# Fitting a nanobody to a phospholipid transport protein

How does a binder grip a surface where acidic side chains lie among prolines and other nonpolar residues? Carboxylates are costly to pull out of water, while nonpolar patches benefit from being covered. This site on the phospholipid transport system transporter-binding protein from Oceanospirillaceae presents both to a nanobody.

Target sequence: MSAPSLSVDKTGDIQVAGDLTLHTVASLIKPGHEAIAQAQGQVVVDLAAVSRFSSAGVALILNWLRAAETRKVSLMIKNPPADLPAIIEVCDLDAVFEPVLSGSDLPE

Starting nanobody: QVQLQESGGGLVQPGGSLRLSCAASGTTISNRAMGWYRQAPGKERELVASILSSGSPYYAESVEGRFTISRDNVKNTLYLQMNSLKPEDTAMYYCRDFRSDSWGQGTQVTVSS

The predicted pose of the binder on its target:
Amino acid sequence: MSAPSLSVDKTGDIQVAGDLTLHTVASLIKPGHEAIAQAQGQVVVDLAAVSRFSSAGVALILNWLRAAETRKVSLMIKNPPADLPAIIEVCDLDAVFEPVLSGSDLPE
Amino acid sequence: QVQLQESGGGLVQPGGSLRLSCAASGTTISNRAMGWYRQAPGKERELVASILSSGSPYYAESVEGRFTISRDNVKNTLYLQMNSLKPEDTAMYYCRDFRSDSWGQGTQVTVSS
Repeated sequence: MSAPSLSVDKTGDIQVAGDLTLHTVASLIKPGHEAIAQAQGQVVVDLAAVSRFSSAGVALILNWLRAAETRKVSLMIKNPPADLPAIIEVCDLDAVFEPVLSGSDLPE
Repeated sequence: QVQLQESGGGLVQPGGSLRLSCAASGTTISNRAMGWYRQAPGKERELVASILSSGSPYYAESVEGRFTISRDNVKNTLYLQMNSLKPEDTAMYYCRDFRSDSWGQGTQVTVSS
């Protein structure tokens, strides 16, 4: 089990690493909210370094998405774990994740 | 039971094109979320492209702009159009139905001069 971590790079993007499971995701809630609060209109969550991903990871992302919506910040996901599409399908969350995975929430 | 059968792989030169097909039985694939994965020798299976129930596609960075995922609801078939193929695209390609977690047997794509 790999401890999860979150860092914000110089572009303001959120870098997530480690295991995103029921036992680990709670520690990332507040750091994610803080990063979203500092964002300037958009934030990208990069999941390339995530080791394990479960429905708890989806719940974490939904929590961050709600926080972003409250602040009028567009949240995008980069490098989703291979199982993310299957989990969102089984959980019937396609509509929620479509704008998050495919680009900007707002048309130009 | 959902059954998936891939076809369309083969040997192609760099810069060439192939269209992979994934014929489905046991369900209609209209509005189903599905994806294409690949596994190169010695590597883990990776997501290449997916299509959400809405029809919105996602592509891995390594294939974006070169590959296109689509569905043909009449033929009940998922496609992956692969253009500008590179040697690093060499792999066994699999289609997956996300809801049933069903996989095909795979089709080999080899890009070599």

Every structure here, and every gain, loss or lack of change, is a computational estimate rather than a measurement. Numbering is sequential along each chain, not by an antibody scheme. Each mutant carries an edit to the nanobody and is compared with the baseline, the best design so far.

## 1. R96T

Problem: R96 in the nanobody's CDR3 loop forms a salt bridge with target D83. What does threonine do here?

Solution: Predicted binding is reduced, and no reliable pose emerges. Threonine is short and neutral, so losing the salt bridge is the likely cause.

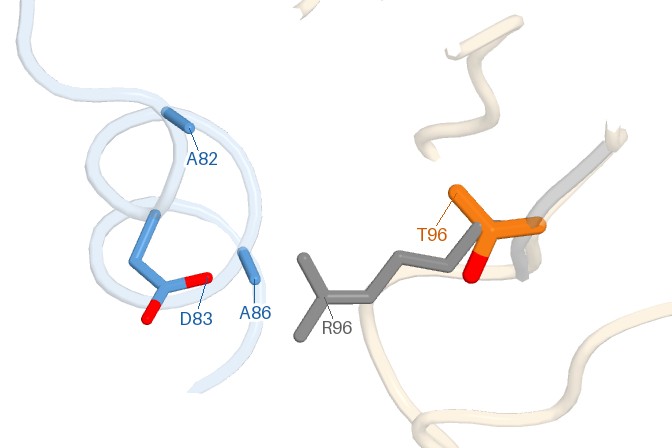
R96T laid onto the baseline pose near target A82, D83 and A86, with the old side chain gray, the new one orange and target residues blue. Each close-up shows one of several predicted models, with close polar atoms joined by dashes; only those that persist from model to model count as bonds in the text.

## 2. R99N

Problem: R99 in CDR3 forms salt bridges with target E89 and D92, and also rests against E89 and hydrogen-bonds to its backbone. How does asparagine compare?

Solution: The mutant is predicted to bind worse, and its placement is uncertain. Asparagine can donate hydrogen bonds, but arginine's reach and charge are probably missed.

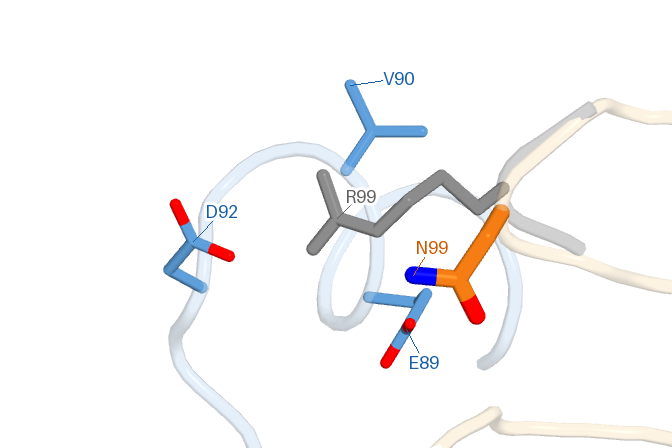
R99N overlaid on the baseline pose, with target E89, V90 and D92.

## 3. S54E

Problem: S54 in CDR2 hydrogen-bonds to target E98. What happens with glutamate?

Solution: The calculation disfavors it and gives no dependable complex. The edit replaces a hydrogen-bond donor with a negative charge, which plausibly repels target E98.

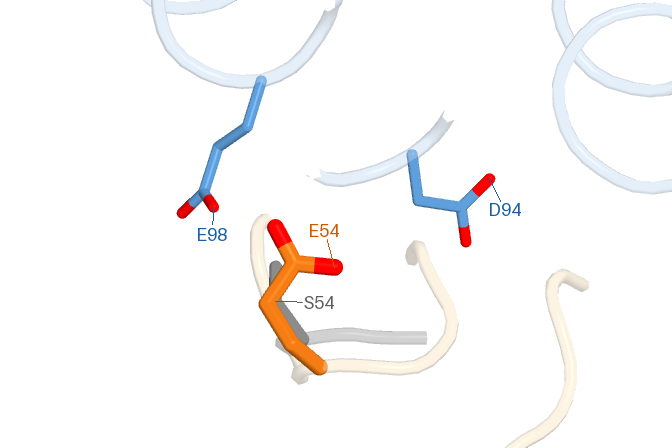
S54E overlaid on the baseline pose, with target D94 and E98.

## 4. S53A

Problem: S53 in CDR2 just grazes target D94. What if alanine removes its hydroxyl?

Solution: The edit is predicted to be damaging, and the pose is unresolved. So faint an original contact does not readily explain the loss.

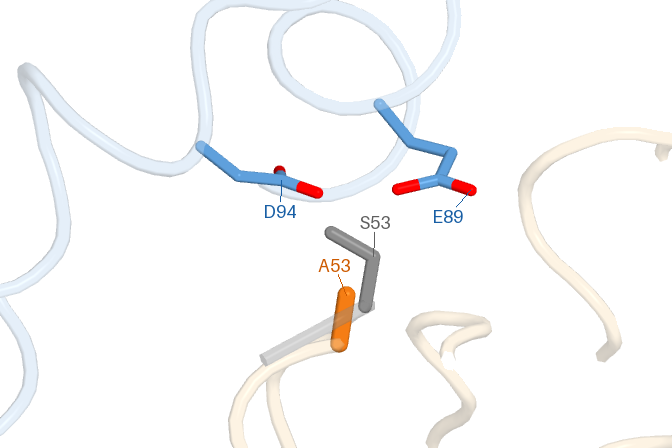
S53A with target E89 and D94.

## 5. R99Y

Problem: Nanobody R99 pairs with target E89 and D92. How does tyrosine fare there?

Solution: Predicted binding is reduced, with no trustworthy pose. A ring and a hydroxyl apparently cannot replace a positive charge beside these carboxylates.

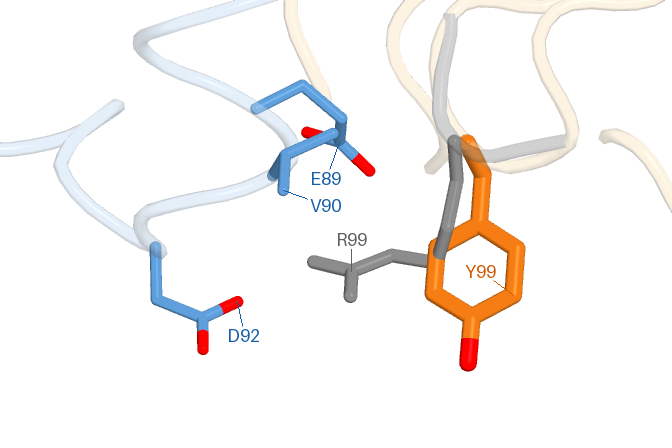
R99Y overlaid on the baseline pose, with target E89, V90 and D92.

## 6. S53Y

Problem: Nanobody S53 lies at the edge of contact with target D94. What does the much larger tyrosine do?

Solution: It is disfavored by the calculation, which cannot place the mutant reliably. Since alanine also loses, the position may prefer a residue that is both small and polar.

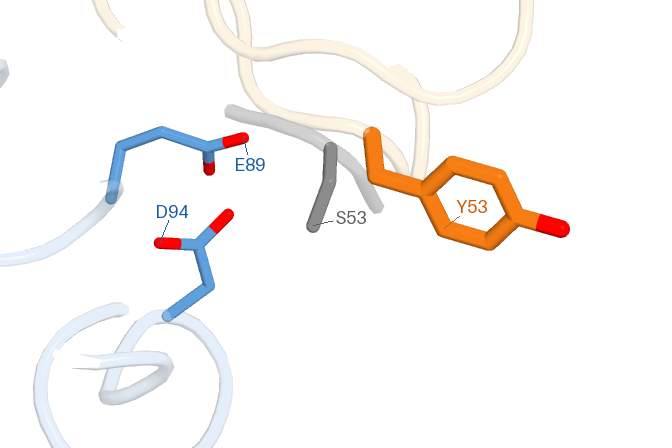
S53Y overlaid on the baseline pose, with target E89 and D94.

## 7. F98L

Problem: F98 in CDR3 lies against the target helix at P85, A86 and E89. How does leucine, another nonpolar residue, compare?

Solution: This mutant is predicted to bind worse, and its docking is uncertain. Leucine may cover the helix less well than a broad, flat ring.

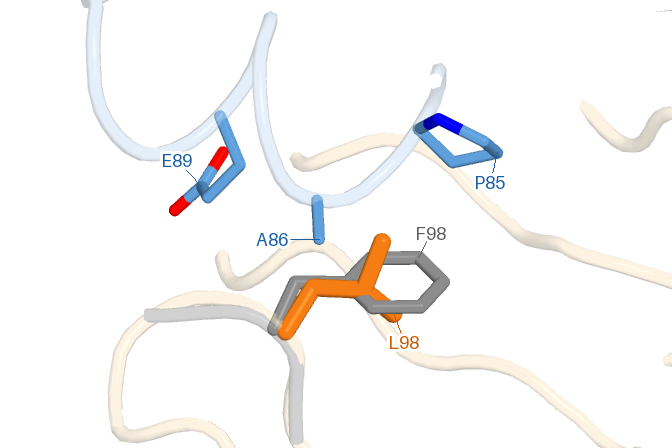
F98L overlaid on the baseline pose, with target P85, A86 and E89.

## 8. R99I

Problem: Besides forming salt bridges, nanobody R99 presses against target E89. What follows from substituting isoleucine?

Solution: The edit is predicted to be damaging and leaves no convincing pose. A branched hydrocarbon presumably offers the target's acidic groups little in exchange for water.

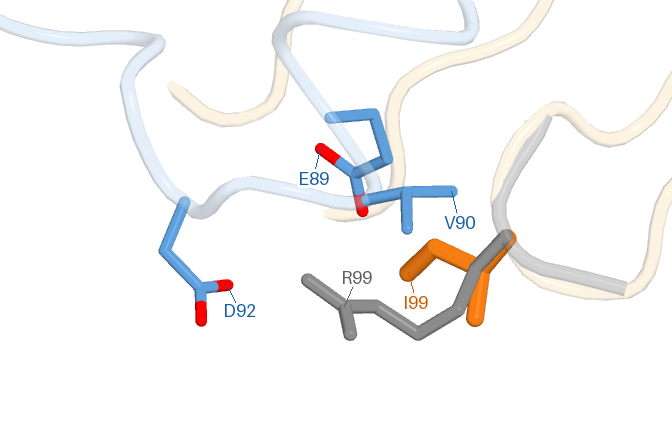
R99I overlaid on the baseline pose, with target E89, V90 and D92.

## 9. R99W

Problem: Tryptophan, like arginine, is large and donates hydrogen bonds. What happens when it replaces nanobody R99 beside target E89 and D92?

Solution: Predicted binding is reduced, and the complex is poorly defined. Polar, aliphatic and aromatic replacements all lose here, suggesting a need for positive charge on a long, flexible chain.

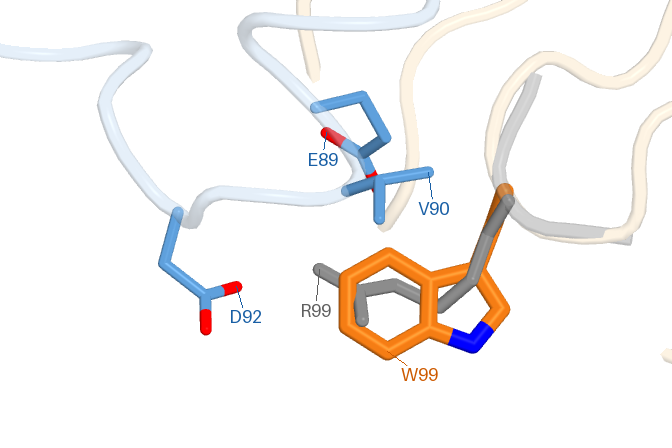
R99W overlaid on the baseline pose, with target E89, V90 and D92.

## 10. A33R

Problem: A33 in CDR1 sits against target E89. What does arginine do next to this acid?

Solution: The calculation disfavors it and finds no secure placement. The charges are complementary, but there is probably too little room for arginine.

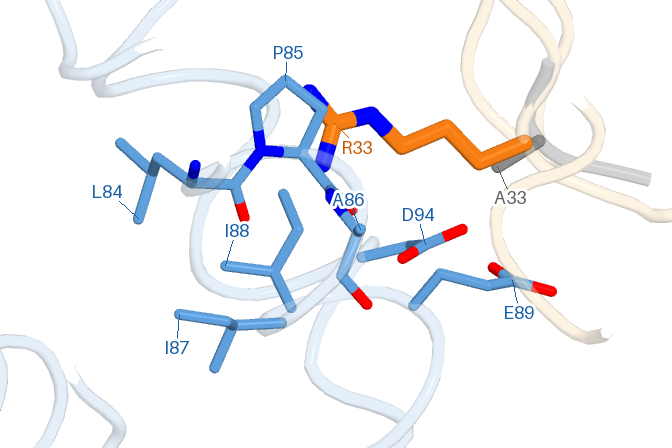
A33R overlaid on the baseline pose, with target L84 through E89 and D94.

## 11. L52F

Problem: L52 in CDR2 leans on target E98. How does phenylalanine compare?

Solution: Predicted binding is greatly improved, and this mutant becomes the baseline. F52 keeps the contact with target E98 and also reaches target D94 and L101. The larger ring likely fills space that leucine leaves open, covering more nonpolar surface.

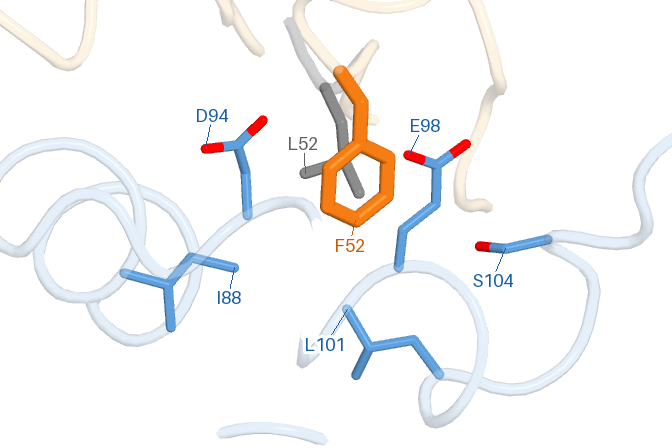
L52F with target I88, D94, E98, L101 and S104.

## 12. S53Y

Problem: With F52 in place, nanobody S53 hydrogen-bonds to target D94. What does tyrosine do in this setting?

Solution: The mutant is again predicted to bind worse. Y53 only brushes target D94, and the hydrogen bond is gone. Serine seems to hold its hydroxyl at a distance that tyrosine overshoots.

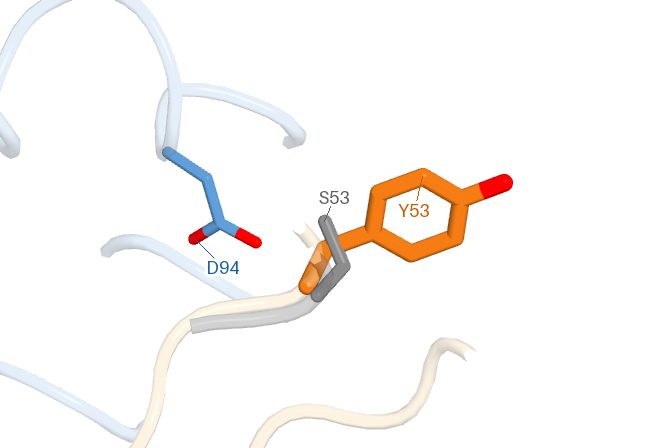
S53Y with target D94.

## 13. Y59T

Problem: Y59 in CDR2 has no persistent contact with the target. What happens with threonine?

Solution: Predicted binding is essentially unchanged, and the baseline keeps tyrosine. T59 makes no lasting contact either, which probably explains the indifference.

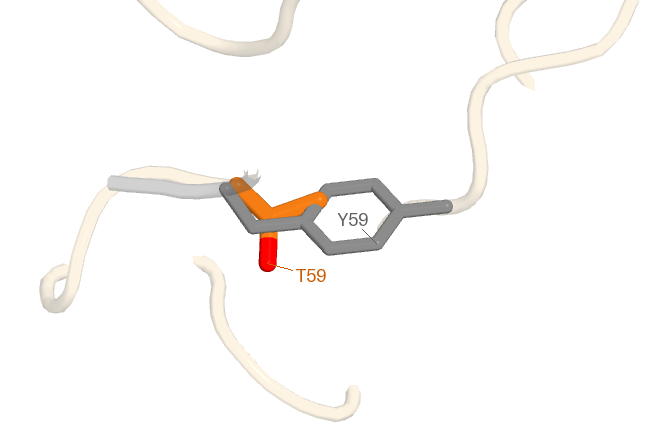
Y59T, with no target residue close enough to be drawn.

## 14. S56K

Problem: S56 in CDR2 touches target E98 and hydrogen-bonds to it. How does positively charged lysine fare?

Solution: The edit is predicted to be tolerated, with no clear gain, and is not kept. K56 merely skims target E98 and forms no salt bridge. The serine's hydrogen bond therefore appears dispensable.

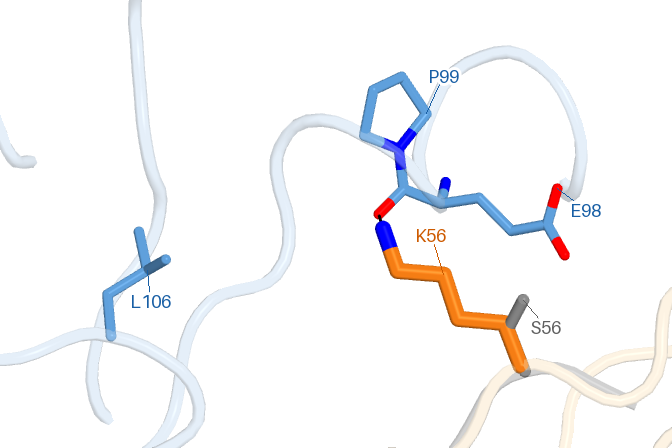
S56K with target E98, P99 and L106.

## 15. F98N

Problem: Nanobody F98 covers target P85, A86 and E89. What does the small, polar asparagine do here?

Solution: Predicted binding is sharply reduced. N98 still meets target A86 and E89 but loses P85. Aromatic rings stack well on proline, so this result and the leucine mutant suggest that the ring itself matters.

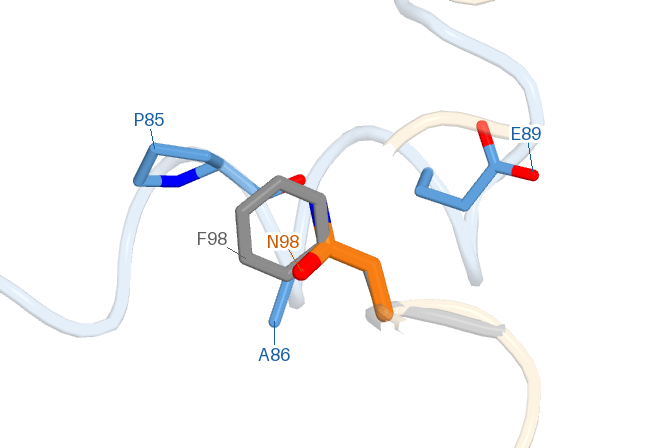
F98N with target P85, A86 and E89.

## 16. A33S

Problem: Nanobody A33 abuts target E89. What if serine adds a hydroxyl?

Solution: Predicted binding stays about the same, so alanine remains. S33 hydrogen-bonds to target E89 and D94, but the cost of stripping water from these groups may cancel the gain. Unlike arginine, serine seems small enough to fit.

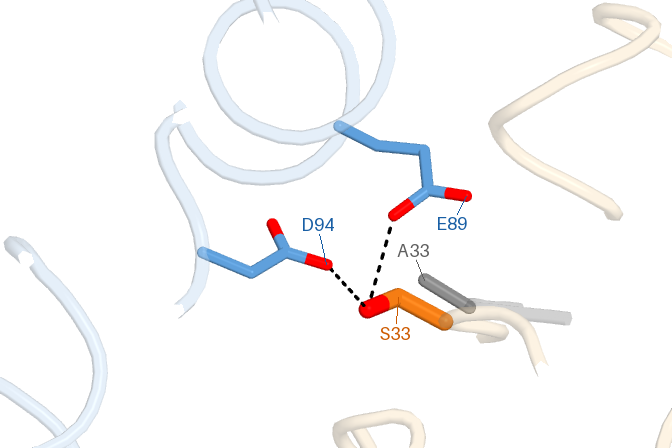
A33S with target E89 and D94.

## 17. P57R

Problem: P57 in CDR2 makes only glancing contact with G103 and S104 in a target loop. What happens with arginine?

Solution: The edit is favored by the calculation and joins the baseline. R57 makes a backbone-to-backbone hydrogen bond with target D105. Nanobody Y59 makes another with target G103, against which nanobody Y58 now rests. Meanwhile, nanobody S56 loses its hydrogen bond to target E98, and nanobody E64 comes close to the like-charged target D105.

Proline lacks a backbone NH and restricts the chain, so removing it plausibly lets the backbones pair. Whether arginine's charge also contributes is untested.

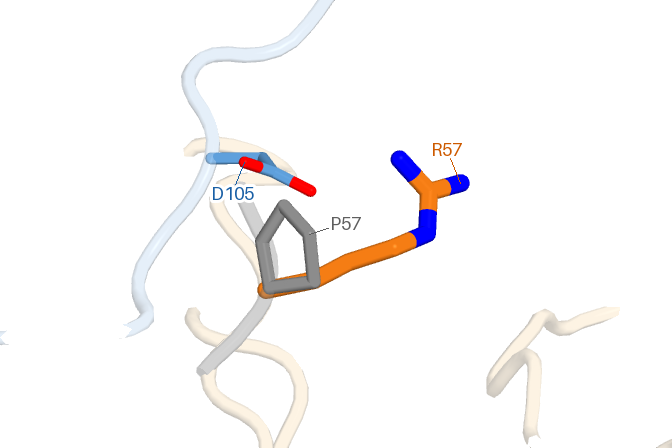
P57R with target D105.

## What does this target want from a binder?

The best design overall carries L52F and P57R. It is predicted to bind far better than the starting nanobody, with a confidently modelled interface.

Final nanobody: QVQLQESGGGLVQPGGSLRLSCAASGTTISNRAMGWYRQAPGKERELVASIFSSGSRYYAESVEGRFTISRDNVKNTLYLQMNSLKPEDTAMYYCRDFRSDSWGQGTQVTVSS

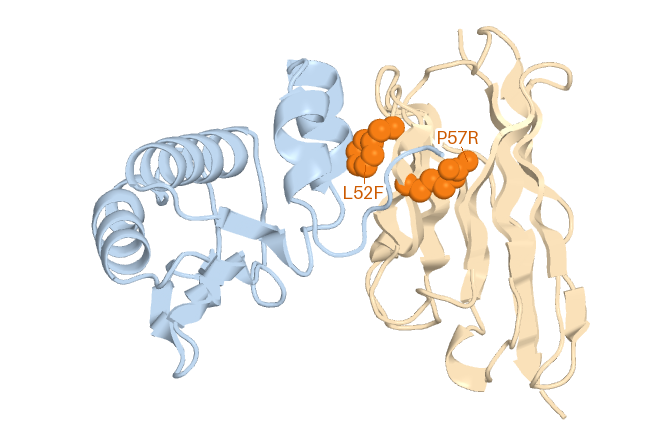
The whole final complex, with the target pale blue, the nanobody pale orange and the side chains changed by L52F and P57R as orange spheres.

The predictions favor long, positive side chains that reach the target's acids: nanobody R96 for target D83, and R99 for target E89 and D92. They also favor phenylalanine over leucine at nanobody positions 98 and 52. In the final model, F98 covers target P85, A86 and E89, while F52 sits against target I88, E98 and L101. Framework residues Y37 and L47 touch target A82 and P85 respectively, though no edit tests them.

In CDR2, the calculations favor small hydroxyl side chains at 53 and 54 for target D94 and E98, and a backbone at 57 to 59 that can pair with the target loop at G103 and D105. The nanobody's side chains at 56 and 59 appear more forgiving, at least before P57R is added.

The predictions argue against neutral replacements for nanobody R96 or R99, removing the ring at 98, adding bulk at 33 or 53, removing the hydroxyl at 53, and placing an acid at 54. Even on this acidic surface, an extra positive charge or hydrogen bond does not by itself ensure better predicted binding.